# Recognition of a cyclophilin-like domain by a minibinder

A tryptophan in a surface loop is the most distinctive residue of this site, offering a broad aromatic ring for a partner to lie against. Around it are tyrosines, aliphatic side chains and scattered acidic groups. The target is a cyclophilin-like domain-containing protein from Bacillaceae, possibly represented here by just one domain, and its partner is a 93-residue minibinder of helices and strands.

Target sequence: MENVKIKLTFNTEEVIVNMYDNSASRDFLAQLPLTVTLEDYIEKEKISILGEKLSVDTVTAESQSQRGDFAYYSPWGNIAIFYEGLADSTSDLIILGEIETGKETYESIQADFTVHILALF

Starting binder sequence: MKKSFEKNKKKRKELLKAAKELGLKVKPPSKKVRIALIKNDDGTISFIITIRDDDGNKSVYTLYDKEELENFELDEDEVEEKIKKALREFEAQ

The predicted pose of the binder on its target:
């Protein structure tokens, strides 16, 4: 799975993410298209709990994150887009991809917001 | 002479591990908890717990603020009590 991208759209904005190829990212892609509500988490990331868990069997979990990461937090079952990273955490983050464009579009949104997510081929 | 807590990776790992284990031990089954170290706007570090229930309520509690992390030494009984206090506060709201 090479050069797969997804697009998140909300209001008049678009976010483009370059997806990595791992079991979790493939499972996420298989659920698309999705409509989800993103909520703020601790002023560092926007998250939404997925209705279906992702397979993390062969994926290395990380404890750190940075601006522009698109990730999955396995204990809660949520996707996350980071506009700031955590200083540190438990090793439970699976990085699904990296935001290519639009990193700045969602950081100023304080309320919950609806996002449409679809694959771009 | 001393390394700040922010730069002491061993102390960070010890606290994160203990708080994760203790949080899982003491939380009610219907609650979800998440532990993290965050960088505040002023560059200082806080150690937080986020609690969420099945109804979508969520709250963030500071387990250790920057002053408490100065000269920090891990005390698992203290960590456990701070987590229990956050859970009680969550239930009371």
């Amino acid at each position: 799975m090479e050069n797969v991208k997804i697009k998140l759209t909300f209001n008049t904005e678009e976010v483009i993410v370059n997806m990595y190829d791992n079991s979790a990212s493939r499972d996420f892609l298989a659920q698309l298209p999705l409509t989800v509500t993103l909520e703020d988490y601790i002023e560092k990331e926007k998250i939404s709990i997925l209705g279906e868990k992702l397979s993390v069997d062969t994926v290395t979990a990380e404890s750190q994150s940075q601006r522009g990461d698109f990730a999955y937090y396995s204990p809660w079952g949520n996707i996350a887009i980071f506009y700031e990273g955590l200083a540190d955490s438990t090793s439970d983050l699976i990085i699904l991809g990296e935001i290519e464009t639009g990193k700045e579009t969602y950081e100023s949104i304080q309320a919950d917001f609806t996002v449409h997510i679809l694959a771009l081929f | 002479m001393k390394k700040s807590f922010e730069k002491n990776k061993k102390k960070r790992k010890e606290l994160l591990k203990a708080a994760k284990e203790l949080g899982l031990k003491v939380k009610p089954p219907s609650k979800k908890v998440r532990i993290a170290l965050i960088k505040n706007d002023d560059g200082t570090i806080s150690f937080i717990i986020t609690i969420r229930d099945d109804d979508g309520n969520k709250s963030v509690y500071t387990l250790y603020d920057k002053e408490e992390l100065e000269n920090f030494e891990l005390d698992e009984d203290e960590v456990e009590e701070k987590i229990k206090k956050a859970l009680r506060e969550f239930e009371a709201q």

Nothing here has been assayed: all structures and effects on binding are a model's predictions.

In the starting complex, the binder's first and second strands meet that tryptophan, W76. The first strand also pairs with the target backbone at A87 and D88, while the first helix lies along the same loop. Each variant is made from the working design, meaning the best design so far, and is compared with it.

## 1. Positions 34 and 37

Introduced into the working design, R to L at position 34 and L to M at position 37 produce a large loss in predicted binding. Both sit in the first strand. Binder R34 lies against target Y41, Y73 and W76 and forms a salt bridge with E45, while binder L37 makes the backbone hydrogen bonds to target A87 and D88.

The variant cannot be placed reliably on the target. Methionine retains the backbone groups, whereas leucine cannot replace a salt bridge, so position 34 is the likelier cause, though neither mutation is isolated.

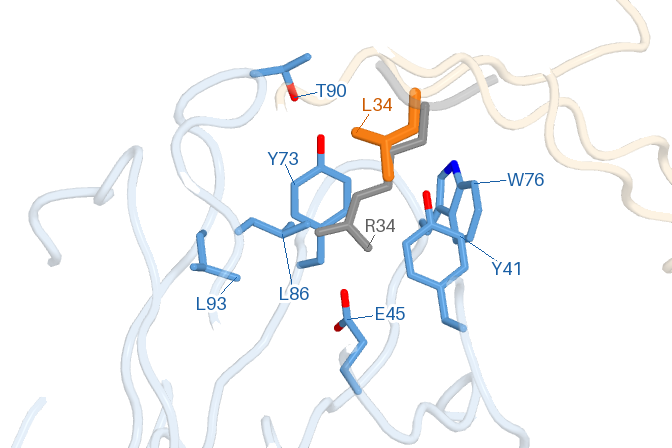
R to L at position 34 near target Y41, E45, Y73 and W76, with the old side chain gray, the new one orange and target residues blue. Dashes in these pictures mark polar contacts in a single prediction; the text counts only contacts that most of the models share.

## 2. Position 48

For the variant with I to W at position 48, the computed result is a large loss of binding. Binder I48, in the second strand, rests against target I42 in a simple aliphatic contact. With tryptophan, no dependable complex emerges, which suggests that the rigid indole fits poorly here despite being hydrophobic.

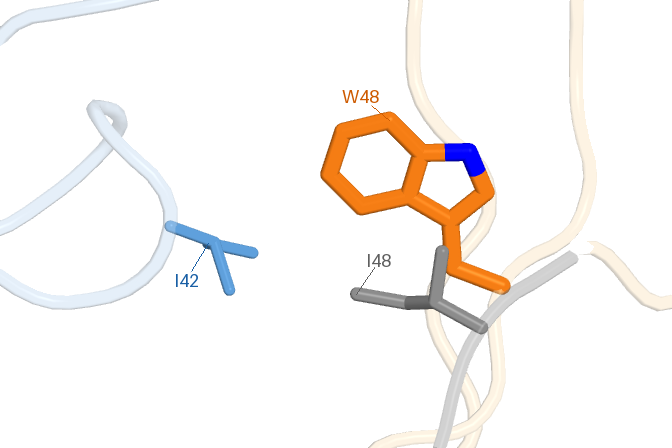
I to W at position 48, beside target I42.

## 3. Positions 20 and 34

Following K to T at position 20 and R to L at position 34, predicted binding is greatly reduced. Binder K20 reaches from the first helix across target T90 to pair with D92. The mutations remove both this charge and the one facing target E45, and the binder's position becomes uncertain. Losing these salt bridges is a plausible explanation, although their separate shares are unknown.

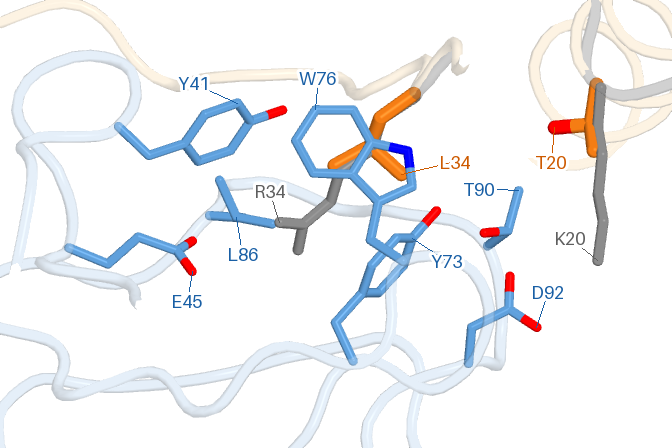
K to T at position 20 and R to L at position 34, overlaid on the earlier pose near target E45, W76, T90 and D92.

## 4. Position 35

Placed in the working design, I to V at position 35 produces a gain in predicted binding. This first-strand residue only grazes target S89 and T90, before and after, so the contacts do not explain the gain. Valine keeps the β-branching that suits a strand while being a carbon smaller. The mutation is carried forward.

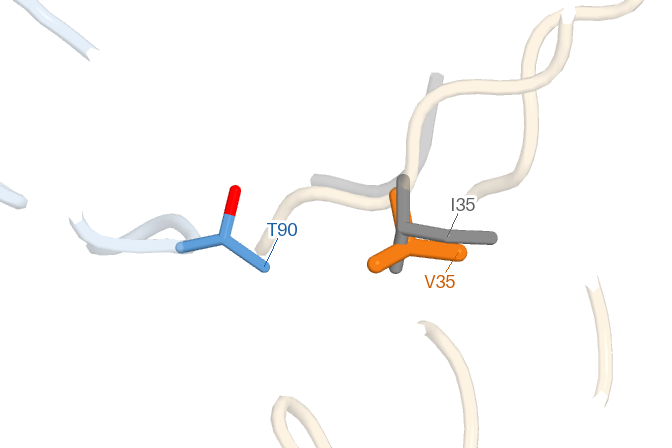
I to V at position 35, beside target T90.

## 5. Positions 12 and 48

When R to Y at position 12 is examined together with I to M at position 48, modelled binding falls far below that of the working design. Binder R12, in the first helix, forms a salt bridge with target D88 that neutral tyrosine cannot reproduce. Methionine, meanwhile, brings a more flexible chain to the spot facing target I42. No trustworthy arrangement is found, and either mutation could be responsible.

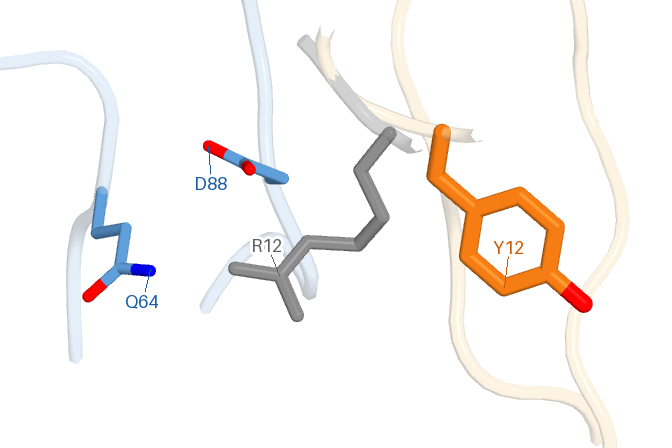
R to Y at position 12, with target Q64 and D88.

## 6. Position 39

After K to Y at position 39, binding is predicted to be much weaker. Binder K39, in the first strand, hydrogen-bonds through its backbone to target K44. Tyrosine could in principle do the same, yet the variant has no well-defined binding mode. The original contact leaves this unexplained, a reminder that a backbone interaction does not make the side chain freely replaceable.

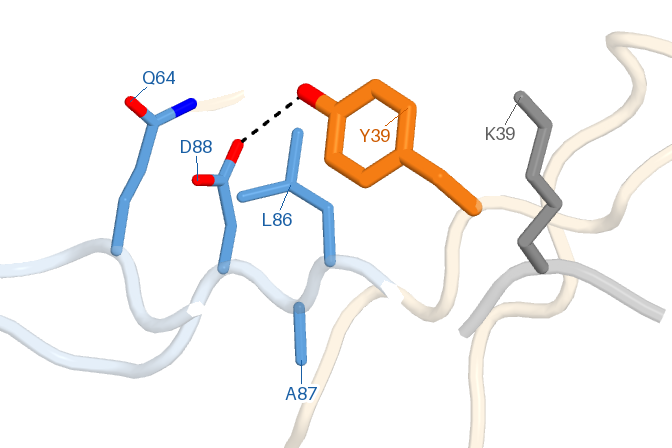
K to Y at position 39, near target Q64, L86, A87 and D88.

## 7. Position 50

Introducing T to F at position 50 produces a large loss in computed binding. Binder T50, in the second strand, nestles against target Y41 and W76 and forms a hydrogen bond with Y41. The variant's placement is unreliable. Phenylalanine lacks the hydroxyl and needs far more room, so it probably both forfeits the bond and crowds the target's rings.

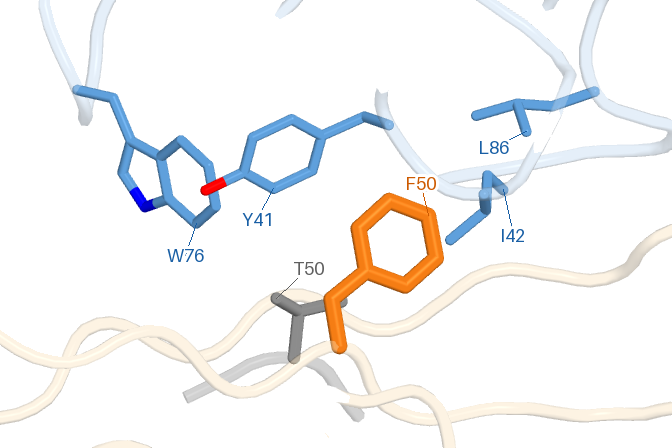
T to F at position 50, among target Y41, I42, W76 and L86.

## 8. Position 13

For K to E at position 13, the result is a loss in predicted binding relative to the working design. From the first helix, binder K13 makes a hydrogen bond to target S63 and a salt bridge to D88. Glutamate keeps no persistent contact with the target. Reversing the charge likely turns attraction to D88 into repulsion.

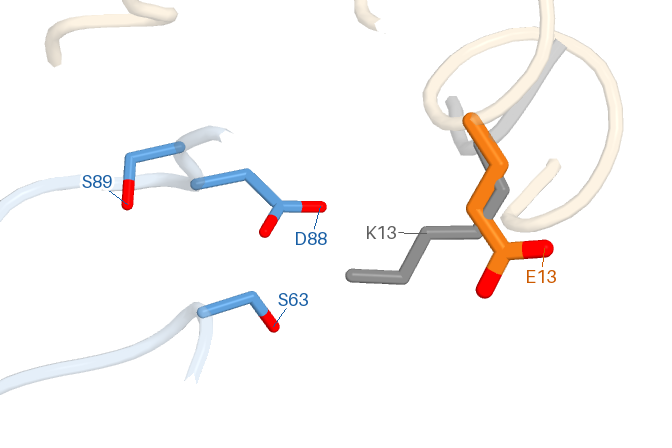
K to E at position 13, with target S63, D88 and S89.

## 9. Valine at position 38

Following I to V at position 38, modelled binding is sharply reduced. Either side chain at this first-strand position makes only glancing contact with target I42, K44, L86 and A87. The visible difference lies nearby, where binder A36 loses its contact with target L86. A small shift of the strand may be involved, although that need not account for so large a loss.

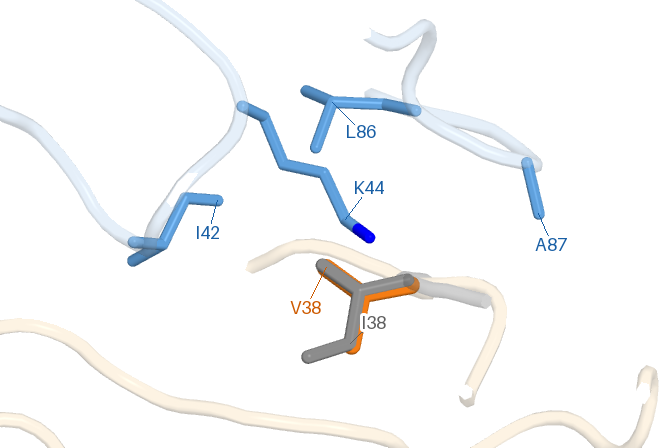
I to V at position 38, near target I42, K44, L86 and A87.

## 10. Glutamate at position 38

In the working design, I to E at position 38 produces a large drop in expected binding. The light contacts of isoleucine give way to a complex too uncertain to interpret. Although target K44 offers a potential charge partner, a carboxylate may be costly to strip of water beside target I42 and L86.

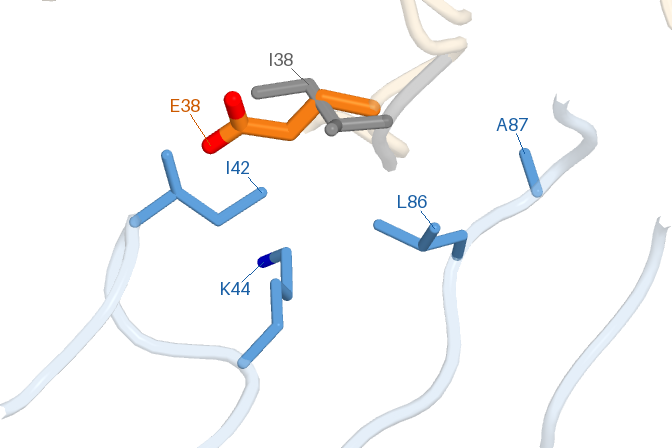
I to E at position 38, superimposed on the earlier pose with target I42, K44, L86 and A87.

## 11. Methionine at position 38

With I to M at position 38, the prediction is a large loss of binding. Methionine preserves the hydrophobic character facing target I42 and L86, but the binder finds no convincing position. Hydrophobicity alone therefore seems insufficient, and the longer, unbranched shape may be the difficulty.

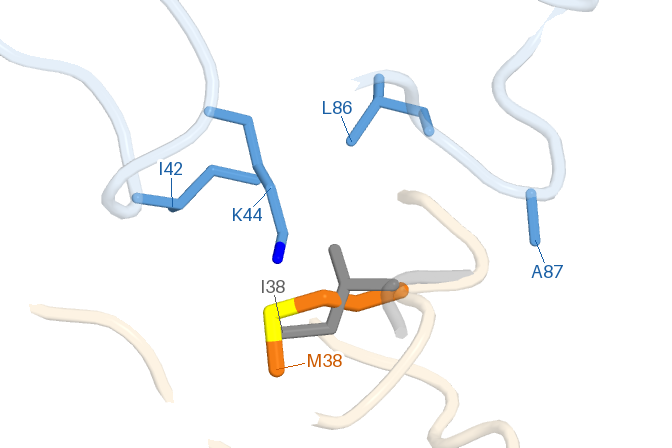
I to M at position 38, beside target I42, K44, L86 and A87.

## 12. Positions 37 and 58

After L to F at position 37 and K to R at position 58, predicted binding is reduced. Binder F37 preserves the backbone pairing with target A87 and D88 and still leans on D88. In the third strand, binder R58 keeps lysine's salt bridge to target E39, lies against that residue and adds a bridge to D112. These contacts do not explain the loss, and they show that an extra salt bridge need not mean a better design.

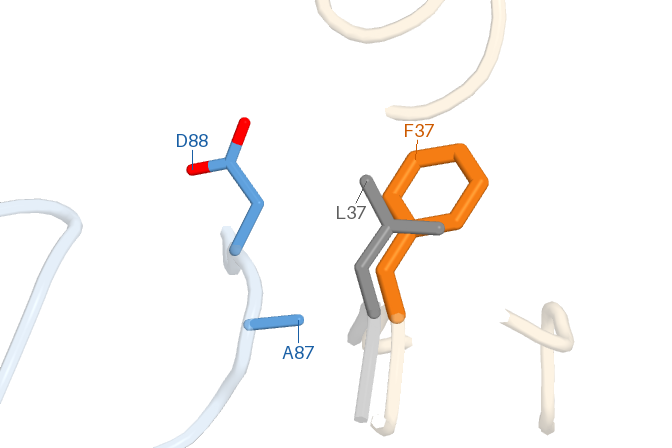
L to F at position 37, with target A87 and D88.

## 13. Positions 37 and 48

Introduced together, L to Y at position 37 and I to D at position 48 produce a large loss in modelled binding. Tyrosine adds bulk where the binder pairs with target A87 and D88, and aspartate puts a charge where isoleucine meets target I42. No clear binding geometry remains. Aspartate is the more obvious chemical mismatch, but the ring at position 37 may also contribute.

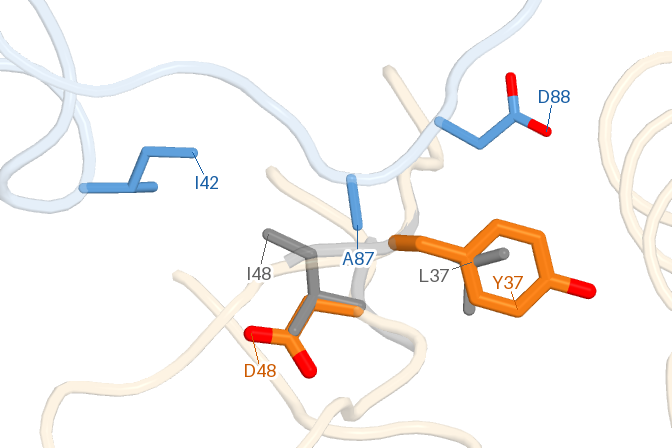
L to Y at position 37 and I to D at position 48, laid over the earlier pose with target I42, A87 and D88.

## 14. Positions 32 and 36

For K to L at position 32 with A to V at position 36, the result is a gain in predicted binding. Both lie in the first strand. Binder L32 rests on target W76 as lysine does, but offers the ring a wholly nonpolar side chain. Binder V36 trades alanine's contact with target L86 for light touches on Y41, I42, L86, D88 and S89, while binder V60 loses contact with target I42.

A better hydrophobic match is plausible, though neither mutation can be credited alone. Both join V35 in the working design.

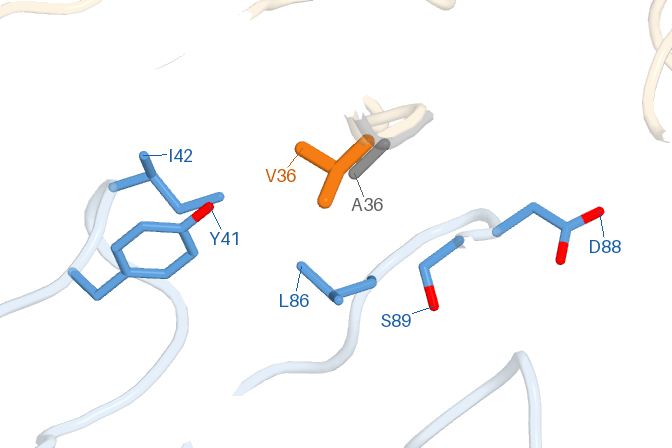
A to V at position 36, among target Y41, I42, L86, D88 and S89.

## 15. Threonine at position 38

Following I to T at position 38, computed binding is enhanced. In the current working design, binder I38 lies against target K44, whereas threonine only brushes I42, K44 and A87. Elsewhere, binder R52 gains contact with target I49, and binder K58 gains a hydrogen bond to the backbone of target D40.

Small size and branching cannot be the whole explanation, since valine shares them. An uncharged hydroxyl may suit this spot, but the earlier variants at this position lack L32 and V36, so context may matter too. T38 is retained.

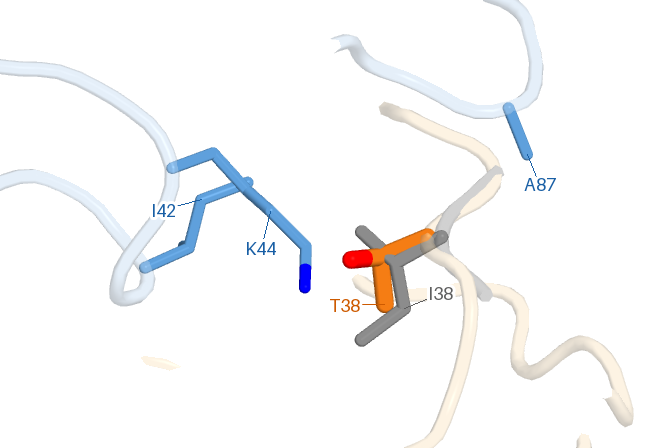
I to T at position 38, near target I42, K44 and A87.

## 16. Positions 52 and 87

Brought into the working design, R to K at position 52 and L to I at position 87 produce a gain in predicted binding. In the second strand, lysine preserves arginine's salt bridge to target E39 and its contacts with I49 and W76. Binder position 87, in the third helix, has no lasting contact with the target in either form. The contacts reveal no cause for the gain, and both mutations are carried forward.

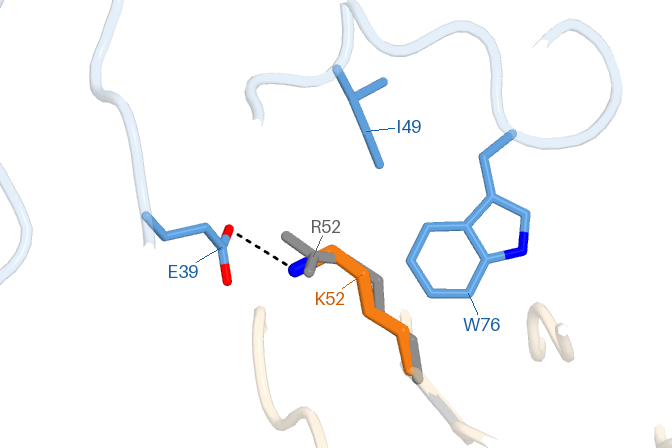
R to K at position 52, with target E39, I49 and W76.

## 17. Positions 12 and 58

For R to E at position 12 combined with K to I at position 58, the modelled result is a large loss of binding. Glutamate puts a like charge where binder R12 pairs with target D88. Isoleucine can supply neither the salt bridge from binder K58 to target E39 nor its hydrogen bond to the D40 backbone. The complex becomes poorly defined, plausibly because charge pairing is lost in separate parts of the site.

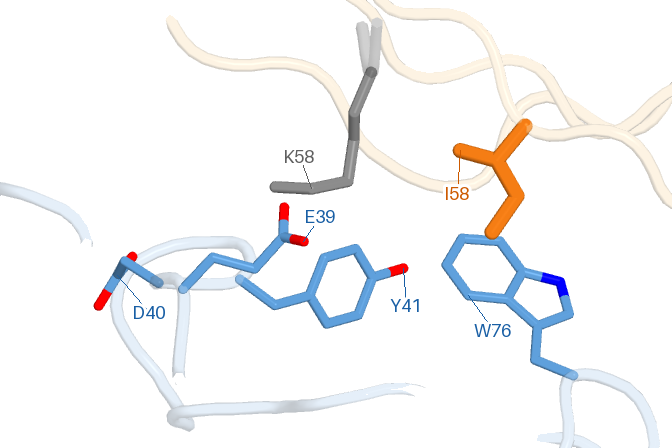
K to I at position 58, overlaid on the earlier pose with target E39, D40, Y41 and W76.

## 18. Positions 20 and 34

Following K to N at position 20 and R to I at position 34, predicted binding is greatly reduced. Neither replacement can maintain the salt bridges to target D92 and E45, and the binder cannot be positioned with any assurance. As in variant 3, shorter neutral residues appear to be poor substitutes for this pair of long, basic ones.

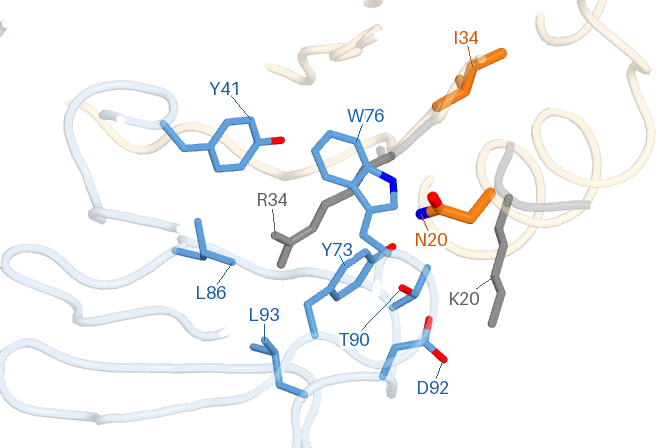
K to N at position 20 and R to I at position 34, superimposed on the earlier pose near target Y41, Y73, W76, T90 and D92.

## What the target asks of a binder

The best design overall is variant 16, which is predicted to bind far better than the starting design. It carries L32, V35, V36, T38, K52 and I87.

Final binder sequence: MKKSFEKNKKKRKELLKAAKELGLKVKPPSKLVRVVLTKNDDGTISFIITIKDDDGNKSVYTLYDKEELENFELDEDEVEEKIKKAIREFEAQ

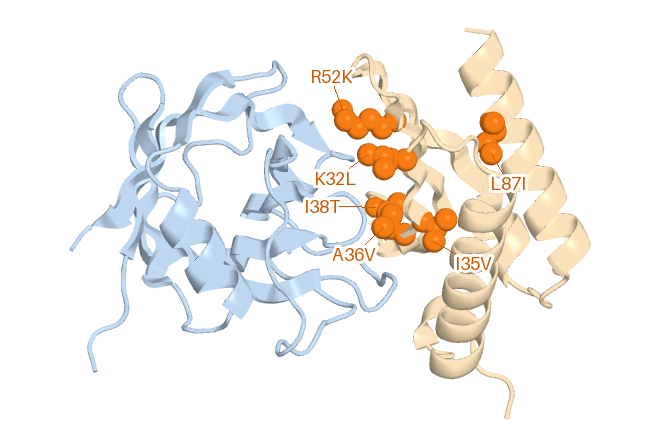
The final complex, with the target pale blue, the binder pale orange and side chains that differ from the start as orange spheres.

The predictions favor long, basic side chains opposite the target's acids: binder R12 and K13 at D88, K20 at D92, R34 at E45, and K52 and K58 at E39. Binder R34 seems especially well matched because it also lies against the aromatic cluster, although it is never mutated alone.

They also favor a first strand whose backbone bonds to the target at binder V33, L37 and K39, supported by side chains of modest size. In the final complex, binder L32 meets target W76, V36 meets L86, I48 and V60 meet I42, and L16 lies along D88 to T90. Threonine is preferred at binder position 50, where it hydrogen-bonds to target Y41, and at position 38, at least alongside L32 and V36.

The predictions argue against neutralizing or reversing the basic residues that pair with the target's acids, against valine, glutamate or methionine at position 38, and against aromatic rings at positions 39, 48 and 50, and possibly 37. Despite its own aromatic character, this site is modelled to prefer compact side chains and well-placed positive charges.